# Mutating an antibody Fv against a bacterial mRNA interferase

The target, a bacterial mRNA interferase: MNRGDVYWVNLDPTTGSEINKLRPCVLVGATPINQARRTVVVVPLSTSATARPPITISVSCLGKQVTAVCDQIRTVDKSRLKNVAGSLSDKDLNALDDGLRQILCL

The starting Fv, numbered sequentially along each chain: VH: EVQLLESGGGLVQPGGSLRLSCAVSGITFSESYFNWVRQAPGKGLEWIGIIDDDGETDYATWAKGRFTISRDNSKNTVYLQMNSLRAEDTAVYYCARKDFSGLPGGGFDLWGQGTLVTVSS VL: DIQMTQSPSSVSASVGDRVTITCQSSPSIDDDDLSWYQQKPGKAPKLLIYEAKYLYSGVPSRFSGSGSGTDFTLTISSLQPEDFATYYCGGEDDDTYALTFGGGTKVEIK

A model of the two together, with the target as the first chain:
């Protein structure tokens, strides 16, 4: 589970009897922390959102342009991570980092 | 070689029950999501429901209560249990895999050949 | 369940013609999770287009998809003899995997 990896993630709280749709999310937590903890920190990717830096950042995944929604950063339990979908390039991960720094006032 | 193979179709009386099977090979069954889709003679496609990798299910509103999807990972097989069958349930029944190569998802990229169910007195 | 309205129900066309098929969803499909399928008589459907616009592996480039939200279009830029078939859209809910097929469009030789 490396920083910049993209997973299919069940983001919704378990509420009962229906299948919650999987969402693509990028791991933004440090790789050693991802490996040691039960939870990971993710940013969701969207095909419908318009990139408006620093809040939403255009990135490429699986040969497609998608939008990282930085203000929806959250923790998820590792059990909610399904299959690997791909990973971000170093360039896109740096752009995402810049967006996160700005919205978090770091 | 990837293959989805439906079986268990045939003639059944109204009010009867039937269980269809979909045998799956050539993919990692335990990680895959499967759908059932039917097509009445001369008509269009109709989605019935889906089963995820953990065995949770979701159904079209019209199918809830009469149709049940299950899976057996030890046999690489998906099932459709159909109860209280009616003449309008006469159709070819397909199983199909949900693809995840797209973002946020994909279509049904693998289909079986279908199995015919005829509901007639 | 999503309502999918597909039109036309049939089209009569010649080889080389441009063919356009539309699907309208109610409500909108905001993540554009709409797929297109081709079906020939006696055969299972085959996936052509996923996520409204991406060509599935092995599908000829004369097929294209467009649209978003409520209005989606499949286009065959230059109809070939092997393209005479019935075409279906499949619209997927934004929150679940529930899917609704359109009523189908039969493409026939003129």
């Amino acid at each position: 589970m490396n920083r910049g990896d993209v997973y299919w993630v069940n983001l919704d709280p378990t509420t009962g009897s229906e299948i919650n749709k999987l969402r693509p999310c990028v791991l933004v937590g440090a790789t050693p922390i991802n490996q040691a903890r039960r939870t990971v920190v993710v940013v969701p990717l969207s095909t419908s959102a318009t990139a408006r830096p620093p809040i939403t950042i255009s990135v490429s995944c699986l040969g497609k342009q998608v939008t990282a929604v930085c203000d929806q950063i959250r923790t998820v339990d590792k059990s909610r991570l399904k299959n690997v979908a791909g990973s971000l390039s170093d360039k896109d991960l740096n752009a995402l980092d810049d967006g996160l720094r700005q919205i978090l006032c770091l | 070689e990837v293959q989805l193979l439906e079986s268990g179709g045939g003639l059944v009386q109204p009010g009867g029950s039937l269980r269809l099977s979909c045998a799956v090979s050539g993919i990692t069954f335990s990680e895959s999501y499967f759908n059932w889709v039917r097509q009445a003679p001369g008509k269009g496609l109709e989605w019935i429901g889906i089963i995820d990798d953990d065995g949770e299910t979701d159904y079209a509103t019209w199918a809830k209560g009469r149709f049940t999807i299950s899976r057996d990972n030890s046999k690489n097989t998906v099932y459709l249990q159909m109860n209280s069958l009616r003449a309008e349930d006469t159709a070819v029944y397909y199983c199909a895999r949900k693809d995840f190569s797209g973002l946020p998802g994909g279509g049904f990229d693998l289909w079986g050949q279908g199995t015919l169910v005829t509901v007639s007195s | 369940d999503i309502q999918m309205t597909q039109s036309p129900s049939s089209v009569s066309a010649s080889v080389g013609d441009r063919v356009t098929i539309t699907c309208q969803s109610s409500p909108s499909i905001d993540d554009d999770d709409l797929s297109w399928y081709q079906q020939k008589p006696g055969k299972a459907p085959k996936l052509l287009i996923y996520e409204a616009k991406y060509l599935y592996s092995g599908v000829p480039s004369r097929f294209s998809g467009s649209g978003s939200g409520t209005d989606f279009t499949l286009t065959i830029s230059s109809l070939q003899p092997e393209d005479f078939a019935t075409y279906y859209c499949g619209g997927e809910d934004d929150d679940t995997y529930a899917l609704t097929f359109g009523g189908g469009t039969k493409v026939e030789i003129k």

Every structure and outcome here is a computed prediction, with nothing measured in a lab.

## Heavy D to L at position 54, F to L at position 100 and S to V at position 101

Q: What do aliphatic side chains do in CDR-H2 and CDR-H3?

A: Together they are expected to reduce affinity, so the starting design remains the current lead. Heavy L54 loses the aspartate's salt bridge to target K82. Heavy L100 still packs against target L22 but trades ring packing on W8 for a backbone hydrogen bond. Heavy V101, like the serine, only grazes the target. Either loss could be responsible.

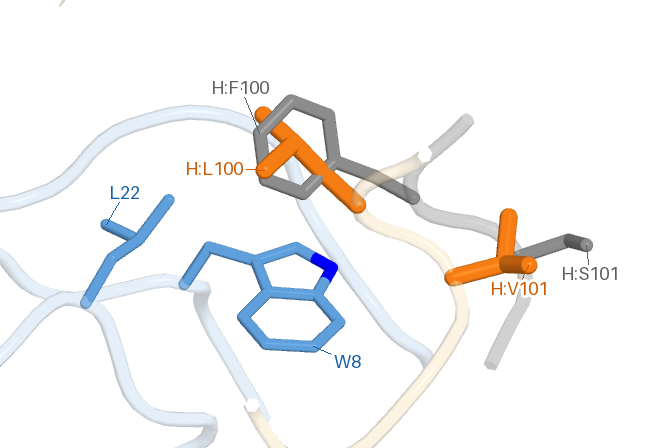
Heavy F to L at position 100 and S to V at position 101 (old gray, new orange), with target W8 and L22 (blue). Throughout, dashed lines are the polar contacts of just the one model drawn; the text follows the consensus of the predictions, so the two can differ.

## Light Y to E at position 50

Q: How does an acid fare in place of this framework aromatic?

A: It is predicted to be beneficial, and the mutant becomes the current lead. The tyrosine packs and hydrogen-bonds with target K64, whereas the glutamate has no lasting contact. The benefit may be indirect: heavy Y33 and P104 now pack against target L22 and K64 respectively, and heavy G102 gains a backbone hydrogen bond to target W8, although some other contacts lapse.

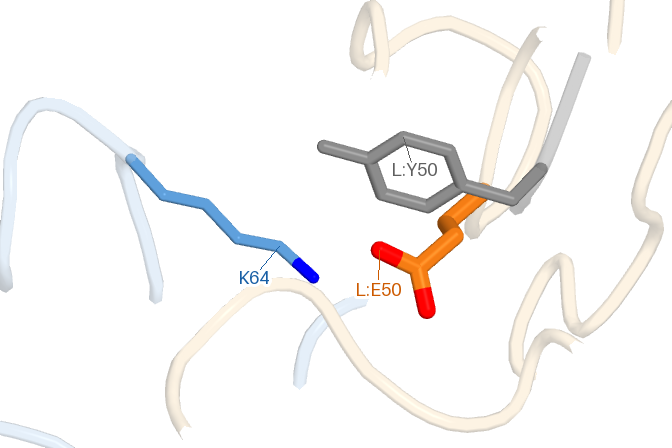
Light Y to E at position 50, with target K64.

## Heavy G to R at position 105

Q: What happens when this CDR-H3 glycine gains a long, charged side chain?

A: The mutation is predicted to be deleterious and is dropped. Where glycine only brushes target W8, arginine packs against it and hydrogen-bonds to the target's L22 backbone. These added contacts do not explain the result.

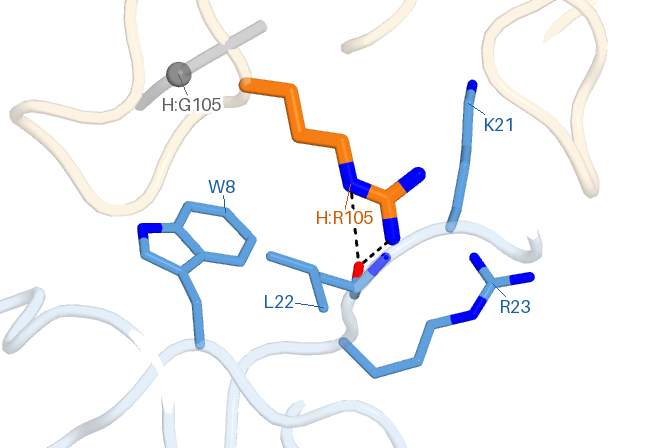
Heavy G to R at position 105, with target W8, K21, L22 and R23.

## Heavy E to I at position 31 and L to I at position 103, light D to R at position 95

Q: What comes of changing CDR-H1, CDR-H3 and CDR-L3 together?

A: This mutant is expected to enhance affinity and becomes the current lead. Heavy I103 keeps the leucine's packing on target P24 and C61, exchanges W8 for A85, and adds a backbone hydrogen bond to K64. Light R95 hydrogen-bonds with target G16 and N20, where the aspartate only skims K21. Heavy position 31 grazes target N83 either way. No mutation can be credited alone.

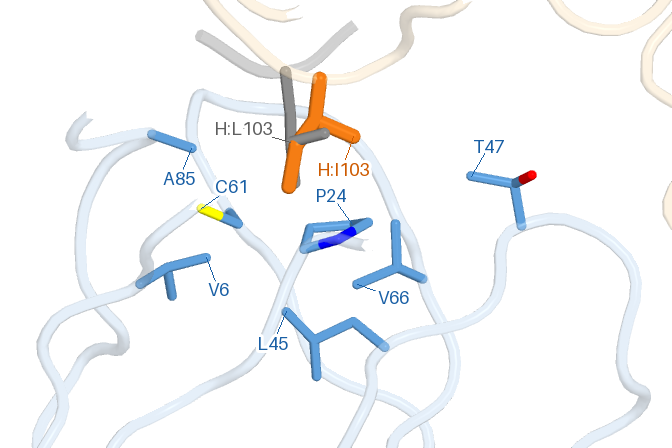
Heavy L to I at position 103, with target residues including P24, C61 and A85.

## Heavy G to P at position 107

Q: How does CDR-H3 respond to a more rigid backbone here?

A: Proline is predicted to be severely damaging and is discarded. The glycine has no steady target contact, yet the mutant cannot be placed reliably on the target. The loop may need a shape that proline forbids.

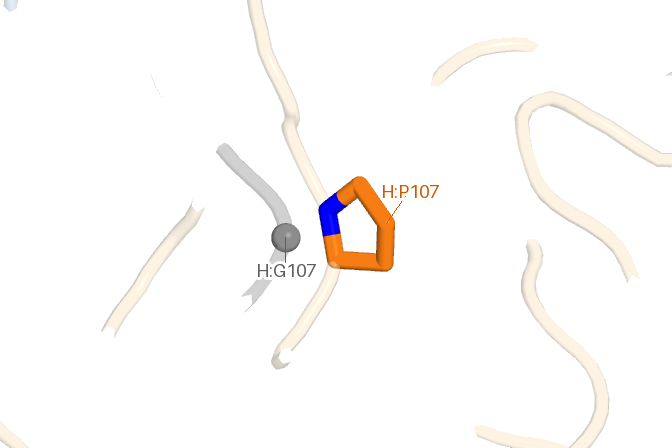
Heavy G to P at position 107, with no target residue near enough to draw.

## Heavy P to I at position 104

Q: What about replacing a CDR-H3 proline with a branched hydrophobic residue?

A: The swap is predicted to be advantageous and joins the current lead. Isoleucine packs against target K64, which proline by now only brushes, and heavy I103 gains packing on target L62 and K64. Lysine's long hydrocarbon stem plausibly suits such neighbours. Meanwhile, light D32 takes over salt bridging to target R23 from light D31 and D33.

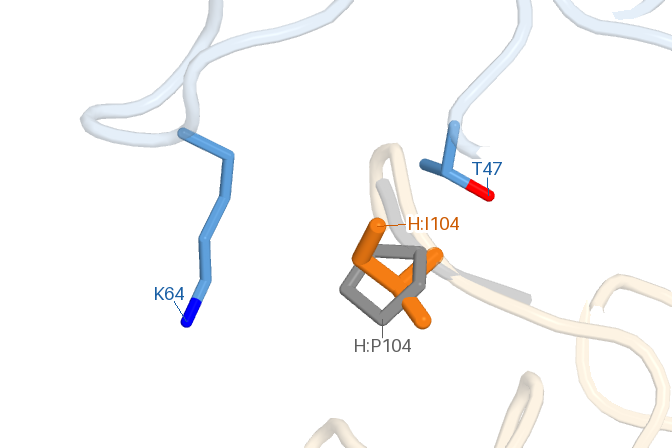
Heavy P to I at position 104, with target T47 and K64.

## Light D to N at position 32

Q: Does this CDR-L1 charge matter?

A: Removing it is predicted to be neutral, and the current lead stands. The salt bridge to target R23 gives way to glancing contacts with R23, T47 and S48, suggesting that this bridge contributes little.

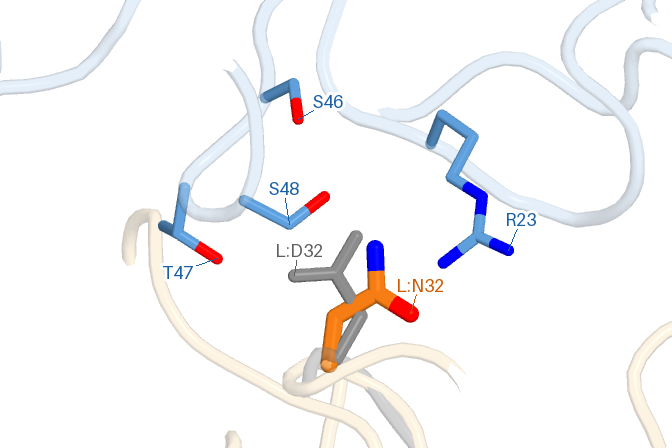
Light D to N at position 32, with target R23, T47 and S48.

## Light E to L at position 92

Q: Can a hydrophobic residue replace this CDR-L3 acid?

A: Leucine is expected to reduce affinity sharply, so glutamate stays. The acid forms a salt bridge with target K21, and without it no dependable binding arrangement emerges. This charge pair appears to matter much more.

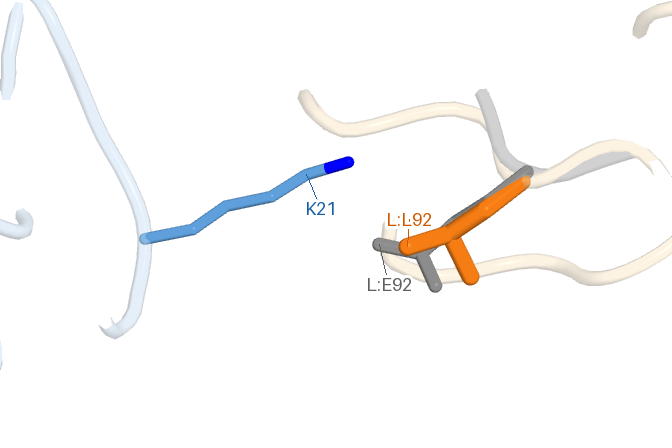
Light E to L at position 92, overlaid on the earlier pose beside target K21.

## Heavy G to P at position 102, light E to Q at position 51 and Y to R at position 97

Q: How does this combination across CDR-H3, CDR-L2 and CDR-L3 fare?

A: Predicted to be highly deleterious, it is set aside. In the current lead, heavy G102 makes a backbone hydrogen bond to target W8, and light E51 hydrogen-bonds to target T47. Light Y97 lies against target K21 and hydrogen-bonds to the L22 backbone. The mutant's placement is uncertain, and the mutations' effects cannot be separated.

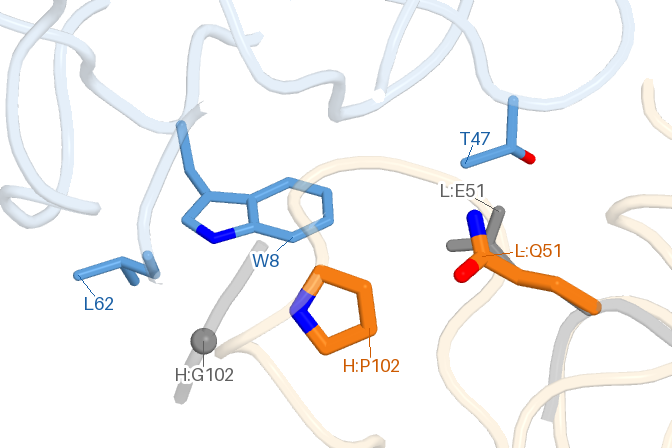
Heavy G to P at position 102 and light E to Q at position 51, overlaid on the earlier pose with target W8, T47 and L62.

## Heavy I to T at position 103

Q: What does a smaller, polar side chain do here in CDR-H3?

A: It is predicted to be very damaging, and isoleucine is kept. Packing against target P24, C61, L62 and K64 shrinks to a hydrogen bond with K64, and heavy F100 and G102 each lose a backbone hydrogen bond. Despite new contacts elsewhere, this largely nonpolar patch seems to need a hydrophobic partner.

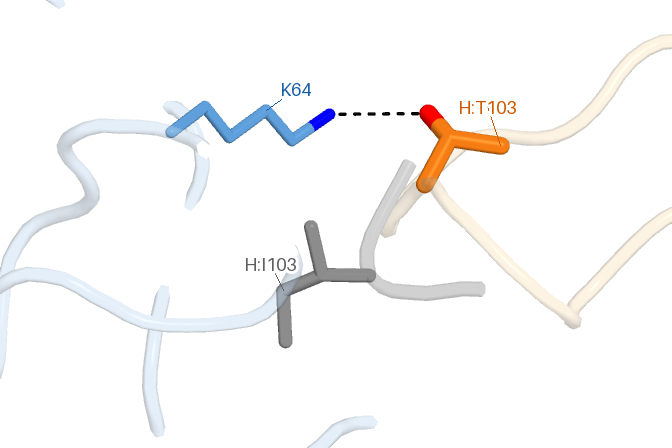
Heavy I to T at position 103 near target K64, with the old binder overlaid on the new pose.

## Heavy Y to P at position 33 and I to V at position 104, light D to T at position 32

Q: What follows from smaller residues in CDR-H1, CDR-H3 and CDR-L1?

A: They are expected to reduce affinity greatly and are not kept. The original residues contact target L22, K64 and R23 respectively, while the mutant has no reliable placement. Light position 32 accepts asparagine, which hints at the heavy mutations without settling the matter.

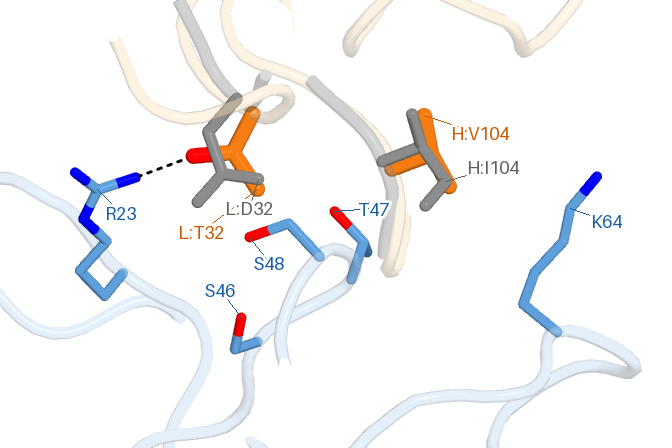
Light D to T at position 32 and heavy I to V at position 104, with target R23, T47 and K64.

## Light D to G at position 31

Q: What if this CDR-L1 side chain is removed?

A: Glycine is predicted to be tolerated, with no real gain, so the current lead is unchanged. Both residues merely skim the target around S48. The salt bridge to target R23 moves from light D32 to D33, suggesting that these acids can cover for each other.

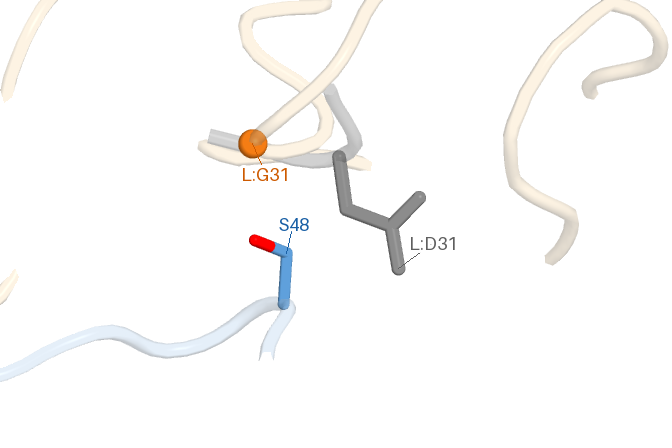
Light D to G at position 31 near target S48, with the old binder overlaid on the new pose.

## Light Y to T at position 97

Q: Can a smaller hydroxyl-bearing residue serve in CDR-L3?

A: Threonine is predicted to be strongly deleterious and is rejected. It loses both the packing on target K21 and the hydrogen bond to the L22 backbone, probably because it lacks tyrosine's reach.

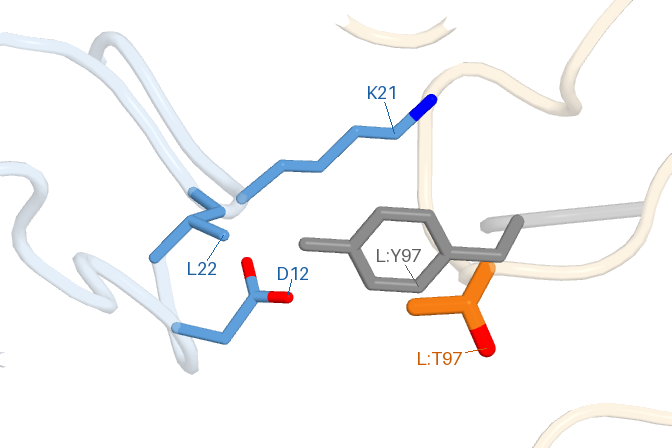
Light Y to T at position 97, with target D12, K21 and L22.

## Heavy D to Q at position 53, light D to H at position 94 and R to S at position 95

Q: What is the effect of replacing charged residues in CDR-H2 and CDR-L3?

A: The mutant is expected to reduce affinity steeply and goes no further. In the current lead, heavy D53 forms a salt bridge with target K82, while light D94 and R95 hydrogen-bond with target N20 and G16. The mutant complex is too uncertain to show what survives.

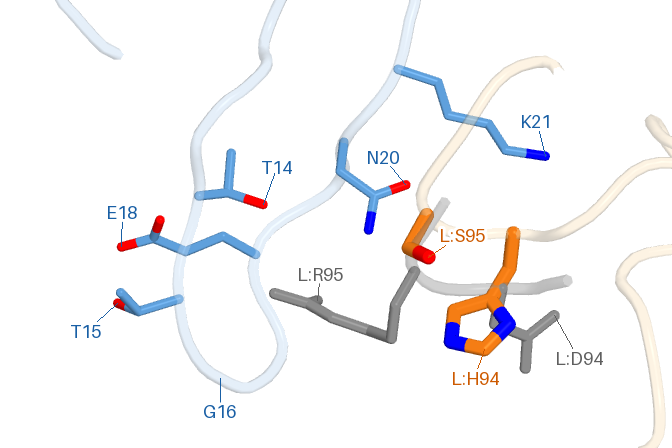
Light D to H at position 94 and R to S at position 95, with target G16, N20 and K21.

## Heavy D to A at position 53

Q: What if this CDR-H2 acid changes alone?

A: Alanine is predicted to be severely damaging, so aspartate remains. A methyl group cannot pair with target K82, and no convincing complex emerges, which points to an important salt bridge.

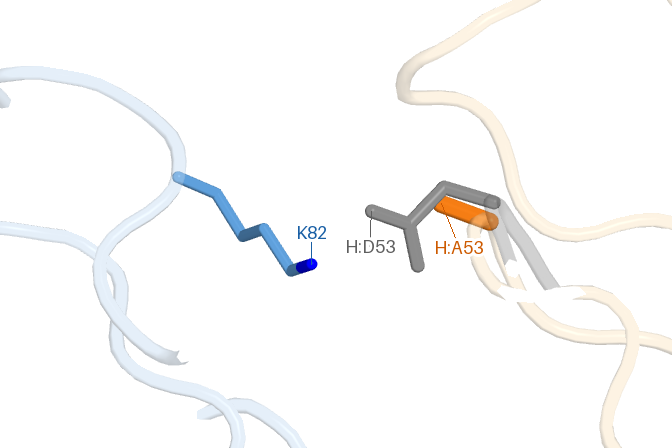
Heavy D to A at position 53, with target K82.

## Light Y to E at position 97

Q: Does an acid suit this CDR-L3 position?

A: It is expected to reduce affinity by a wide margin, and tyrosine stays. Although target K21 offers an opposite charge, the mutant finds no reliable fit. As with threonine, losing the ring's packing and the hydroxyl's hydrogen bond is the likely cost.

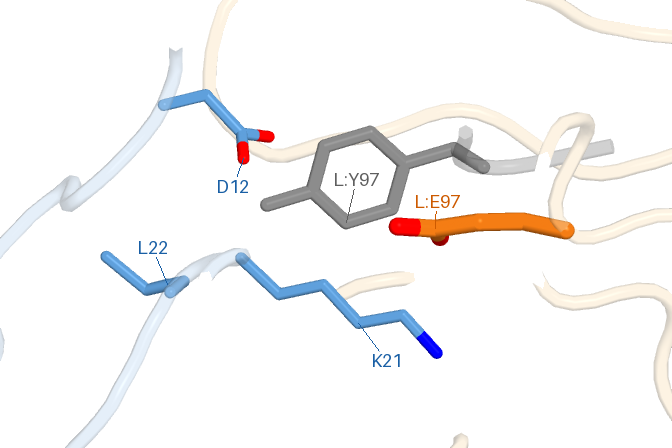
Light Y to E at position 97, with target D12, K21 and L22.

## Heavy F to Y at position 100 and G to V at position 102, light Y to D at position 97

Q: How does extra CDR-H3 bulk combine with a CDR-L3 acid?

A: The set is predicted to be highly deleterious, leaving the current lead in place. Heavy F100 packs against target W8 and L22, heavy G102 hydrogen-bonds to target W8, and light Y97 rests on target K21. The mutant cannot be positioned with confidence. Losing light Y97 could suffice, so the heavy mutations' effects remain unknown.

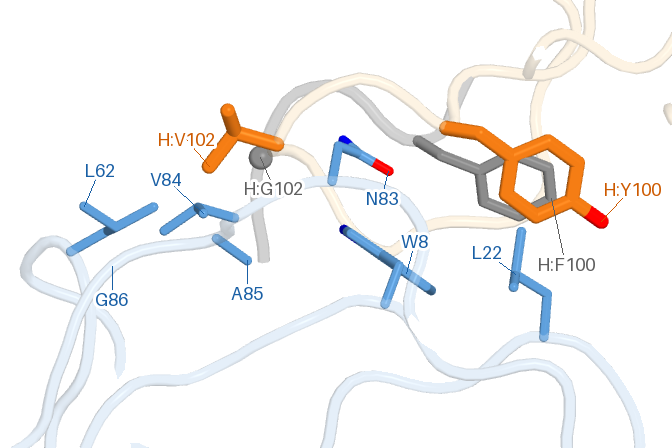
Heavy F to Y at position 100 and G to V at position 102, overlaid on the earlier pose with target W8, L22 and N83.

## The final design and what this target wants

The best design carries light Y to E at position 50 and D to R at position 95, plus heavy E to I at position 31, L to I at position 103 and P to I at position 104. Together they are expected to enhance affinity greatly over the start, with a confidently modelled interface.

Its sequence: VH: EVQLLESGGGLVQPGGSLRLSCAVSGITFSISYFNWVRQAPGKGLEWIGIIDDDGETDYATWAKGRFTISRDNSKNTVYLQMNSLRAEDTAVYYCARKDFSGIIGGGFDLWGQGTLVTVSS VL: DIQMTQSPSSVSASVGDRVTITCQSSPSIDDDDLSWYQQKPGKAPKLLIEEAKYLYSGVPSRFSGSGSGTDFTLTISSLQPEDFATYYCGGEDDRTYALTFGGGTKVEIK

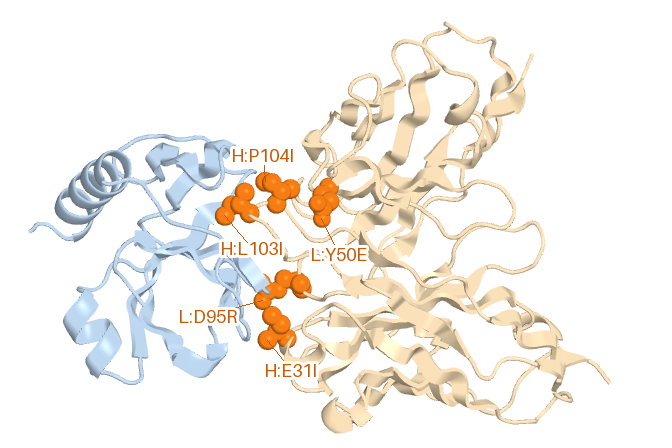
The final complex, with the target pale blue, the binder pale orange and the mutated side chains as orange spheres.

The predictions favor a hydrophobic CDR-H3, with heavy F100 against target W8 and L22, heavy I103 on target P24, C61 and L62, and heavy I104 along target K64. They also favor acids at heavy 53 and light 92, facing target K82 and K21, and tyrosine at light 97 to cover target K21 and reach the L22 backbone. Glutamate is preferred to tyrosine at light 50, while light 31 and 32 can each give up their charge.

The changes they argue against are threonine at heavy 103, arginine at heavy 105, proline at heavy 107, removal of either key acid, and small or charged replacements for light Y97. Extra contacts alone do not guarantee better predicted affinity.